Student: What is the target?

Tutor: A TNase-like domain-containing protein, possibly just one domain of it. The site is mainly strands and the chain's tail, with a helix alongside.

Student: The target sequence is: MADVIYGIVTEVIDGDTFKVKVYYQSANNKAKYGDNETVRIANIDAPEIPSAAGLRAKVHLENKLKGRNVRLEIQARDTYGRLVCKVRLA

The starting antibody Fv is: VH: QVQLQESGPGLVKPSETLSLTCTVSGFSISDYYWSWIRQPPGKGLEWIGYIDVYGNRGFHSPLKSRVTISVDTSKNQFSLKLSSVTAADTAVYYCAKDVDDYIGEDPEDEEKDYWGQGTLVTVSS VL: DIQMTQSPSSLSASVGDRVTITCRASENIYDFLAWYQQKQGKAPKLLLYATDSLEDGVPSRFSGSGSGTDYTLTISSLQPEDFATYFCQHYFLSGYTFGQGTKLEIK

Predicted complex (target, then binder):
């Protein structure tokens, strides 16, 4: 079973990456997570910034996620320390 | 076209086990959370529990000791068993897809939930 | 389990009225809150999710608000087809409990 955390989105970095302030971690988690984490959305691959497509993807994600509560199902931590997650919006 | 359909016996004797199956078409059951909900005649909705295919599950605390929810991905079905029933368990039982909005997984989800039509289960001698 | 308490249990209103239904959670549910409409003899239908996000096909006269433990559903101009029972439901953590429901009767 995947580890689960809940948080509020504080900053969108680009079209598939955002920062979250974590306020809940499941007691059944295999690991402990920080109060602030960077999340890479699983199964999407946004265009690179600074391209025009990359900036549009970032704005689109900001409109969806910034300031919203999310439930994160953690698949892995990548080599950059980001949490690769399935992301459920509240 | 997405459809959920409850099936199972409409009459159950007290102390026996209520058993229902929900057949899902149009979606893969592997992609979502699935719930059972019931509504006694003339009363409100009572969430029973959920399951997904990864083993995540939760149950309404007063029912937890009597409830089993299972999934069969090969048949695209999930099931409810409620043991030791009494007249208080008489209700319309619904299966439903839970409200979820996974970012990047489903690009055309016009609706966030789907419900079966419901099936009345009566507990009577 | 987090308990959800709806108010009022029932109300009567006229076409064109503004109607407000409230839902209180026993603890913070962090906006993981949905509203459903149920007409007699039918399964519930989702109206709003995430407190204020309108489900596709739902008229814009329905709106939601709230945070923490206190949430509201508003119908800005009541229509005859809005006669129904309304339920809130939280989906925070693992106990997805419903409120007891509010019956809305049209005068």
């Amino acid at each position: 079973m995947a580890d689960v955390i809940y948080g509020i989105v504080t900053e969108v970095i680009d079209g598939d990456t955002f920062k979250v302030k974590v306020y809940y971690q499941s007691a059944n988690n295999k690991a402990k997570y920080g109060d602030n984490e960077t999340v890479r959305i699983a199964n999407i691959d946004a265009p690179e910034i600074p391209s025009a497509a990359g900036l549009r993807a970032k704005v689109h994600l900001e409109n969806k996620l910034k300031g919203r509560n999310v439930r994160l199902e953690i698949q892995a931590r990548d080599t950059y320390g980001r949490l690769v997650c399935k992301v459920r919006l509240a | 076209q997405v459809q959920l359909q409850e099936s199972g016996p409409g009459l159950v004797k007290p102390s026996e086990t209520l058993s229902l199956t929900c057949t899902v078409s149009g979606f893969s059951i592997s992609d979502y959370y699935w719930s059972w909900i019931r509504q006694p005649p003339g009363k409100g909705l009572e969430w029973i529990g959920y399951i997904d295919v990864y083993g995540n599950r939760g149950f309404h605390s007063p029912l937890k000791s009597r409830v089993t929810i299972s999934v069969d991905t090969s048949k695209n079905q999930f099931s409810l068993k409620l043991s030791s029933v009494t007249a208080a368990d008489t209700a319309v039982y619904y299966c439903a897809k839970d409200v979820d909005d996974y970012i990047g997984e489903d690009p055309e989800d016009e609706e966030k939930d789907y419900w079966g039509q419901g099936t009345l289960v009566t507990v009577s001698s | 389990d987090i308990q959800m308490t709806q108010s009022p249990s029932s109300l009567s209103a006229s076409v064109g009225d503004r109607v407000t239904i409230t839902c209180r959670a026993s603890e913070n549910i962090y906006d993981f809150l949905a509203w459903y409409q149920q007409k007699q003899g039918k399964a519930p239908k989702l109206l709003l999710y995430a407190t204020d996000s309108l489900e596709d096909g739902v008229p814009s006269r329905f709106s939601g608000s709230g945070s923490g433990t206190d949430y509201t559903l508003t119908i800005s101009s009541l229509q005859p087809e809005d006669f129904a029972t309304y339920f809130c439901q939280h989906y925070f953590l693992s106990g997805y409990t419903f409120g007891q429901g509010t019956k809305l009767e049209i005068k």

How should I read the results?

Tutor: All structures and binding changes are computed, and none is confirmed by measurement. Numbering is sequential along each chain. HC and LC mark the binder's heavy and light chains; unmarked residues are the target's.

Student: Take HC Y33H/D98L with LC S53N/L93S. HC Tyr33 hydrogen-bonds to Arg71 and Glu73, and LC Leu93 rests on Tyr6 and Tyr24; the other two contribute little contact. What is the predicted consequence?

Tutor: Greatly reduced binding, with no reliable pose. Shrinking the two engaged side chains may be responsible.

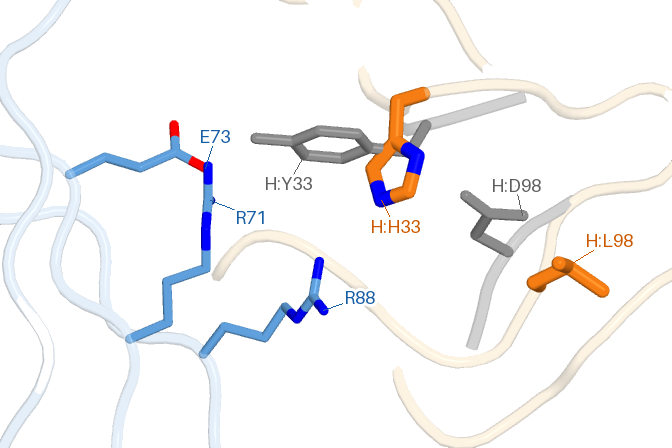
HC Y33H/D98L laid onto the earlier pose near Arg71, Glu73 and Arg88, with old side chains gray, new ones orange and target residues blue. Only one of the repeated predictions is pictured each time, with dashes for its possible hydrogen bonds; a bond that most other predictions lack is treated as absent in the text.

Student: Does HC Y33D/D100E/D101I with LC Y91L hurt? Besides HC Tyr33's bonds, HC Asp100 lies against Arg88, HC Asp101 pairs backbones with Leu89, and LC Tyr91 grazes Arg88 and Ala90.

Tutor: No, it is predicted to help, and becomes the best design so far. HC Asp33 forms a salt bridge with Arg88, and HC Tyr54 now bonds to Glu73. HC Ile101 keeps the backbone pairing and packs against Leu89 and Ala90. HC Glu100 and LC Leu91 make little or no contact. Matching charge and covering the nonpolar tail probably both contribute.

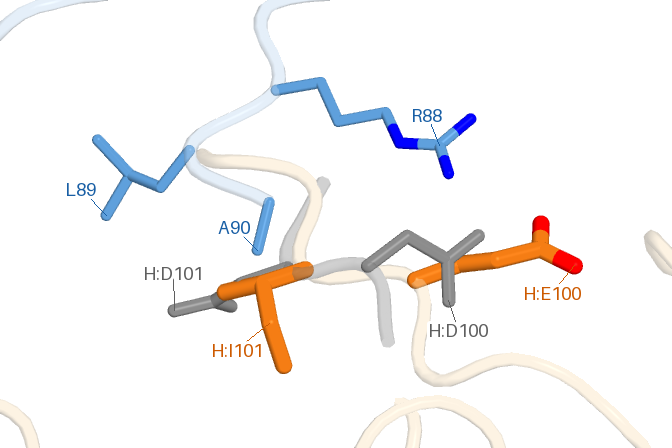
HC D101I/D100E beside Arg88, Leu89 and Ala90.

Student: Does HC I101A/Y102E/E105D with LC Y30F enhance binding? HC Ile101 covers the tail, HC Tyr102 bonds to Glu73 and Arg88, HC Glu105 pairs with Lys86, and LC Tyr30 contacts Tyr23 and Asn69.

Tutor: No, predicted binding falls. HC Ala101 loses Ala90, HC Glu102 only packs against Lys86, and HC Asp105 loses the salt bridge. LC Phe30 keeps most contacts, so the cost likely lies in HC CDR3.

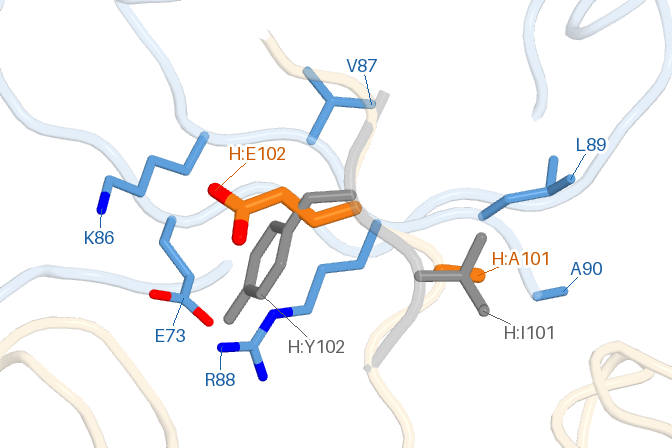
HC Y102E/I101A near Glu73, Lys86, Arg88 and Ala90.

Student: Does HC G104V with LC D31S/F32E/L93R sacrifice strength? HC Gly104 brushes Ile44, LC Asp31 bonds to Asn69, LC Phe32 lies against Tyr6, Asn69, Val70 and Leu89, and LC Leu93 against Tyr6 and Tyr24.

Tutor: Yes, predicted strength drops sharply, and no dependable pose emerges. Charged side chains plausibly suit those largely nonpolar surfaces poorly.

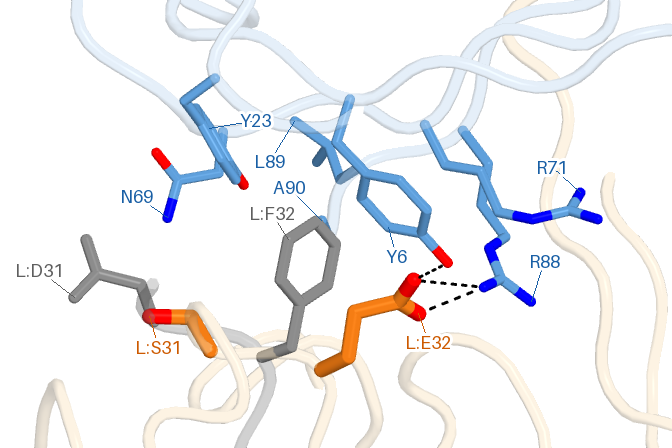
LC F32E/D31S near Tyr6, Asn69 and Leu89.

Student: Is HC Y102F with LC F32Y/Y49L/L93T stronger, weaker or unchanged? HC Tyr102 bonds to Glu73 and Arg88, LC Phe32 and LC Leu93 flank Tyr6, and framework LC Tyr49 touches Ala90.

Tutor: Much weaker in the prediction, without a trustworthy pose. The aromatic swaps look mild, but one removes a bonding hydroxyl and the other adds one amid close packing. Either could matter, as could the smaller side chains.

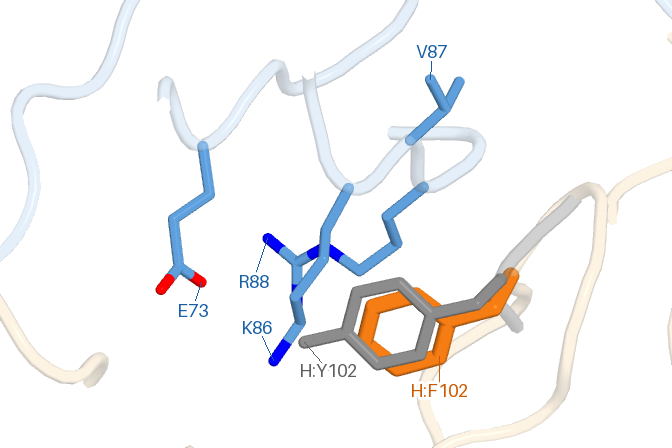
HC Y102F among Glu73, Lys86 and Arg88.

Student: Summarise HC N56H with LC S53I. HC Asn56 rests on Met1, and LC Ser53 just reaches Arg68.

Tutor: Enhanced predicted binding, making this the best design so far. HC His56 stays on Met1, while LC Ile53 packs against Arg68. Arginine's long hydrocarbon stem can support a nonpolar neighbour, which may explain the gain, though neither mutation appears alone.

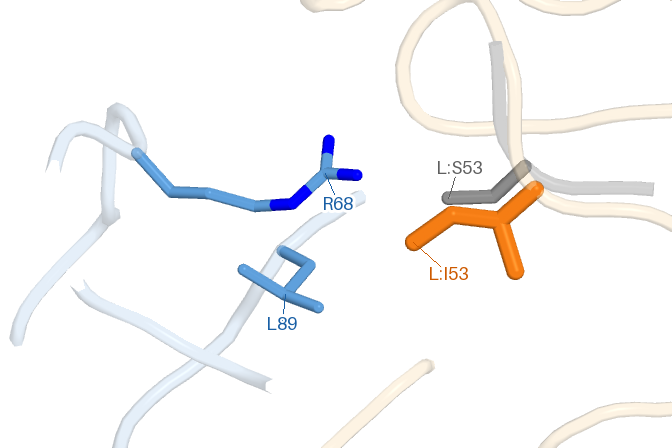
LC S53I beside Arg68 and Leu89.

Student: Does HC D33Y/E100N/I101D/D106N hurt? HC Asp33 and HC Glu100 meet Arg88, HC Ile101 holds Leu89 and Ala90, and HC Asp106 has no steady partner.

Tutor: Yes, it is predicted to hurt. HC Tyr33 recovers its bonds to Arg71 and Glu73, and HC Asn100 still touches Arg88. But the salt bridge goes, HC Asp101 loses the backbone pairing, and HC Asp52 sits near the like-charged Glu73. The recovered bonds apparently cannot compensate.

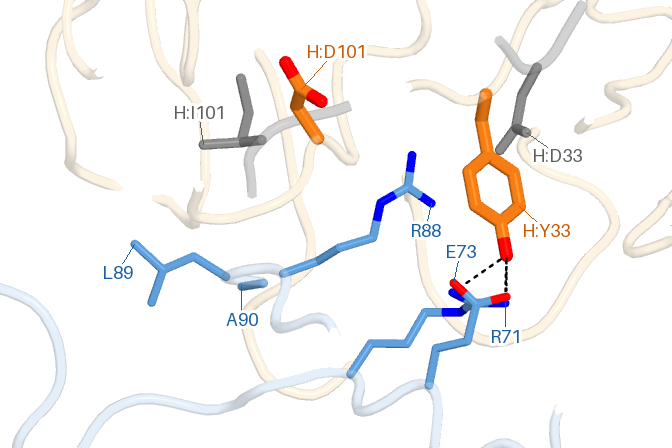
HC I101D/D33Y near Arg71, Glu73, Arg88 and Leu89.

Student: Does HC Y54V/V99I/Y102T with LC L93Q enhance binding? Both tyrosines bond to Glu73, HC Val99 skims Arg88 and Ala90, and LC Leu93 contacts Tyr6 and Tyr24.

Tutor: No, predicted binding is far poorer, and the pose is uncertain. Valine cannot donate a side-chain hydrogen bond and threonine is short, so Glu73 probably loses both partners.

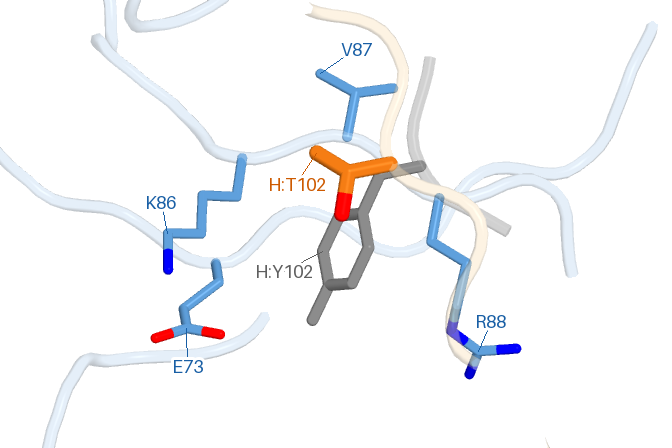
HC Y102T near Glu73, Lys86 and Arg88.

Student: Does HC D33S/Y54F with LC D31R/F32Y sacrifice strength? HC Asp33 pairs with Arg88, HC Tyr54 bonds to Glu73, LC Asp31 grazes Asn69, and LC Phe32 packs between Tyr6 and Leu89.

Tutor: Yes, heavily, by prediction, with no credible pose. The HC mutations remove the groups making two polar links, a plausible cause.

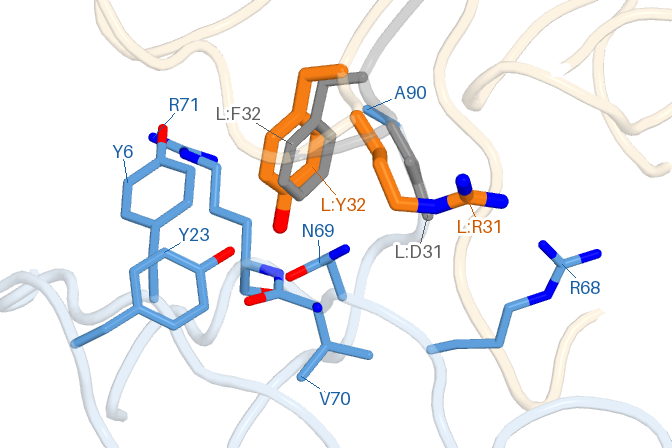
LC F32Y/D31R near Tyr6, Arg68, Asn69 and Val70.

Student: How would you sort HC I101T/Y102Q with LC I53W/L93W? HC Ile101 touches Ala90, HC Tyr102 spans Glu73, Lys86 and Arg88, LC Ile53 meets Arg68, and LC Leu93 meets Tyr6 and Tyr24.

Tutor: As a far weaker predicted binder, lacking a reliable pose. The HC loses nonpolar surface, and the tryptophans may be too bulky.

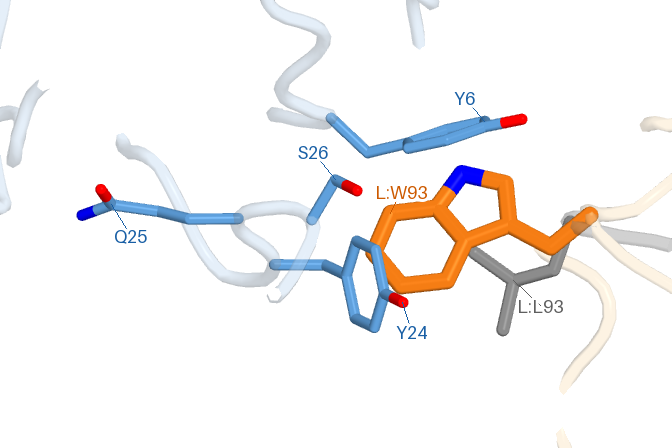
LC L93W laid onto the earlier pose beside Tyr6 and Tyr24.

Student: What follows from LC D31W/I53F? LC Asp31 hardly reaches Asn69, and LC Ile53 leans on Arg68.

Tutor: Greatly reduced predicted binding. With no dependable pose, contacts cannot explain it; crowding by the rings is one guess.

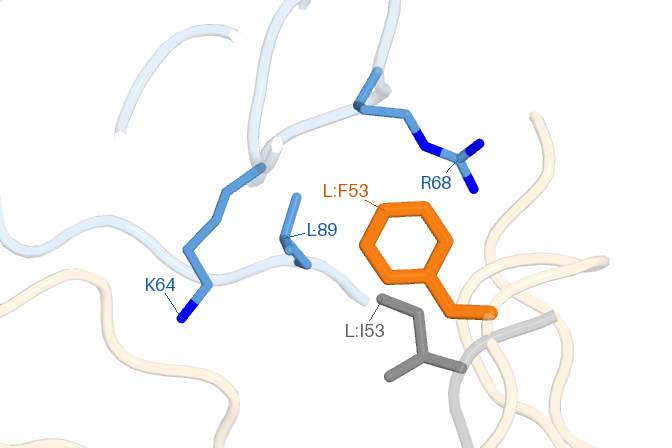
LC I53F near Lys64, Arg68 and Leu89.

Student: Does HC Y102W with LC Y30L/D52M/L91F hurt? HC Tyr102 bonds to Glu73, LC Tyr30 contacts Tyr23 and Asn69, LC Asp52 forms a salt bridge with Arg68, and LC Leu91 brushes Ala90.

Tutor: Yes, predicted binding suffers greatly, and the pose is unresolved. Methionine cannot keep the salt bridge, and tryptophan may not reproduce tyrosine's bonding geometry.

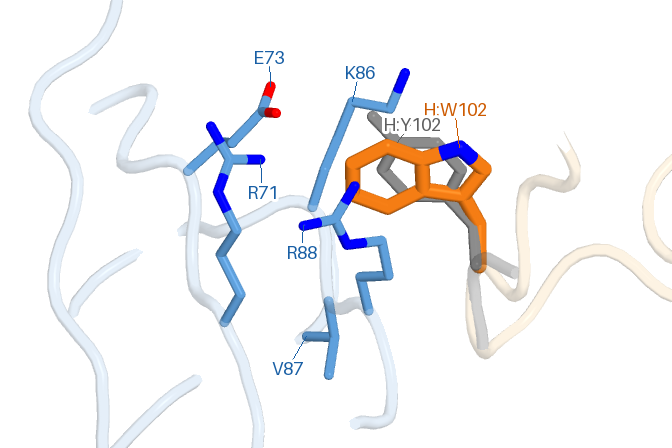
HC Y102W near Glu73, Lys86 and Arg88.

Student: Does LC D31L/F32L enhance binding? LC Asp31 skims Asn69, while LC Phe32 touches Tyr6, Asn69, Val70 and Leu89.

Tutor: No, predicted binding falls steeply, leaving no credible pose. Leucine is still nonpolar, so the ring's shape may matter, although losing LC Asp31 could too.

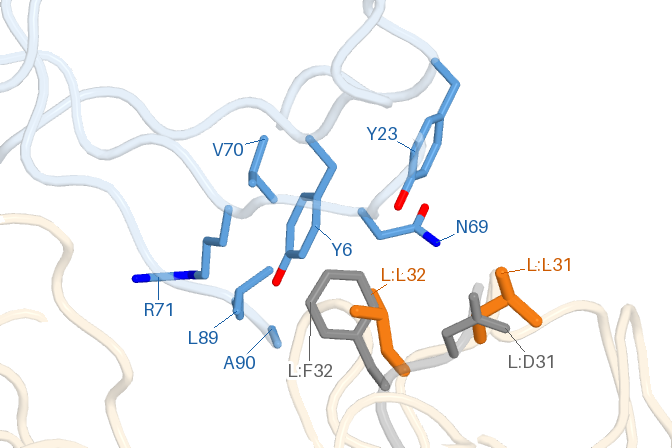
LC F32L/D31L near Tyr6, Asn69, Val70 and Leu89.

Student: Does LC Y30S/D52W sacrifice strength? LC Tyr30 sits against Tyr23 and Asn69, and LC Asp52 pairs with Arg68.

Tutor: Yes, much predicted strength is lost, and the binder shifts. LC Ser30 moves to Lys64, LC Trp52 finds no steady partner, and HC Ile101 and HC His56 lose their target contacts. The replaced residues may help position the whole Fv.

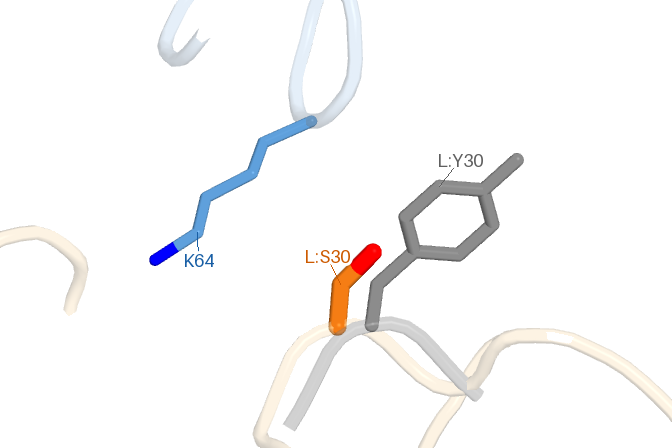
LC Y30S near Lys64, with the old binder laid onto the new pose.

Student: Is LC D31T/F92V stronger, weaker or unchanged? LC Asp31 grazes Asn69, and LC Phe92 rests on Tyr6.

Tutor: Far weaker in the prediction, with no trustworthy pose. Valine may cover Tyr6 poorly, but every variant replacing LC Asp31 also fares badly, so the cause stays open.

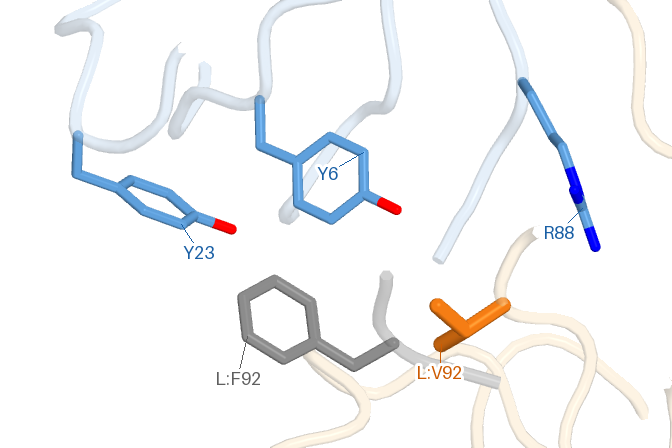
LC F92V near Tyr6 and Tyr23.

Student: Which design is best overall?

Tutor: The one carrying HC Y33D/N56H/D100E/D101I and LC S53I/Y91L, predicted to bind far better than the start. Its sequence is: VH: QVQLQESGPGLVKPSETLSLTCTVSGFSISDYDWSWIRQPPGKGLEWIGYIDVYGHRGFHSPLKSRVTISVDTSKNQFSLKLSSVTAADTAVYYCAKDVEIYIGEDPEDEEKDYWGQGTLVTVSS VL: DIQMTQSPSSLSASVGDRVTITCRASENIYDFLAWYQQKQGKAPKLLLYATDILEDGVPSRFSGSGSGTDYTLTISSLQPEDFATYFCQHLFLSGYTFGQGTKLEIK

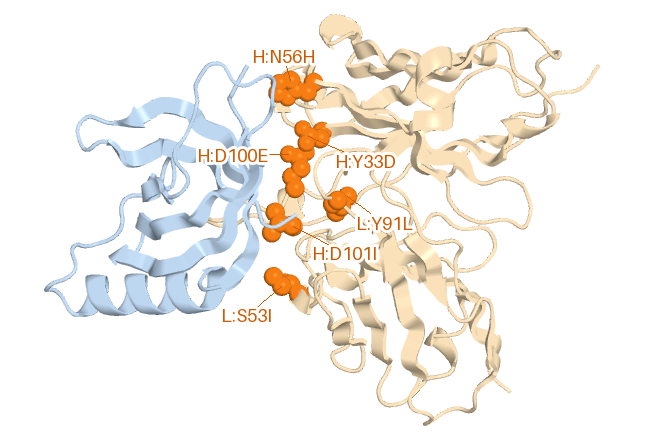
The final complex, with the target pale blue, the binder pale orange and side chains changed from the start as orange spheres.

Student: What does this target want from a binder?

Tutor: The predictions favor nonpolar residues along its last strand and tail: HC Ile101 and HC Ile103 pair backbones with Leu89 and Val87 and pack nearby. They favor aspartates at HC 33 and LC 52 for Arg88 and Arg68, and tyrosines at HC 54 and HC 102 for Glu73. LC Tyr30 covers Tyr23 and Asn69, LC Phe32, LC Phe92 and LC Leu93 surround Tyr6, and LC Ile53 suits Arg68's stem.

They disfavor replacing those rings or acids, putting charge on the nonpolar contacts, and adding bulky aromatics at LC 31 or LC 53. Since mutations always come in groups, each single preference remains an inference.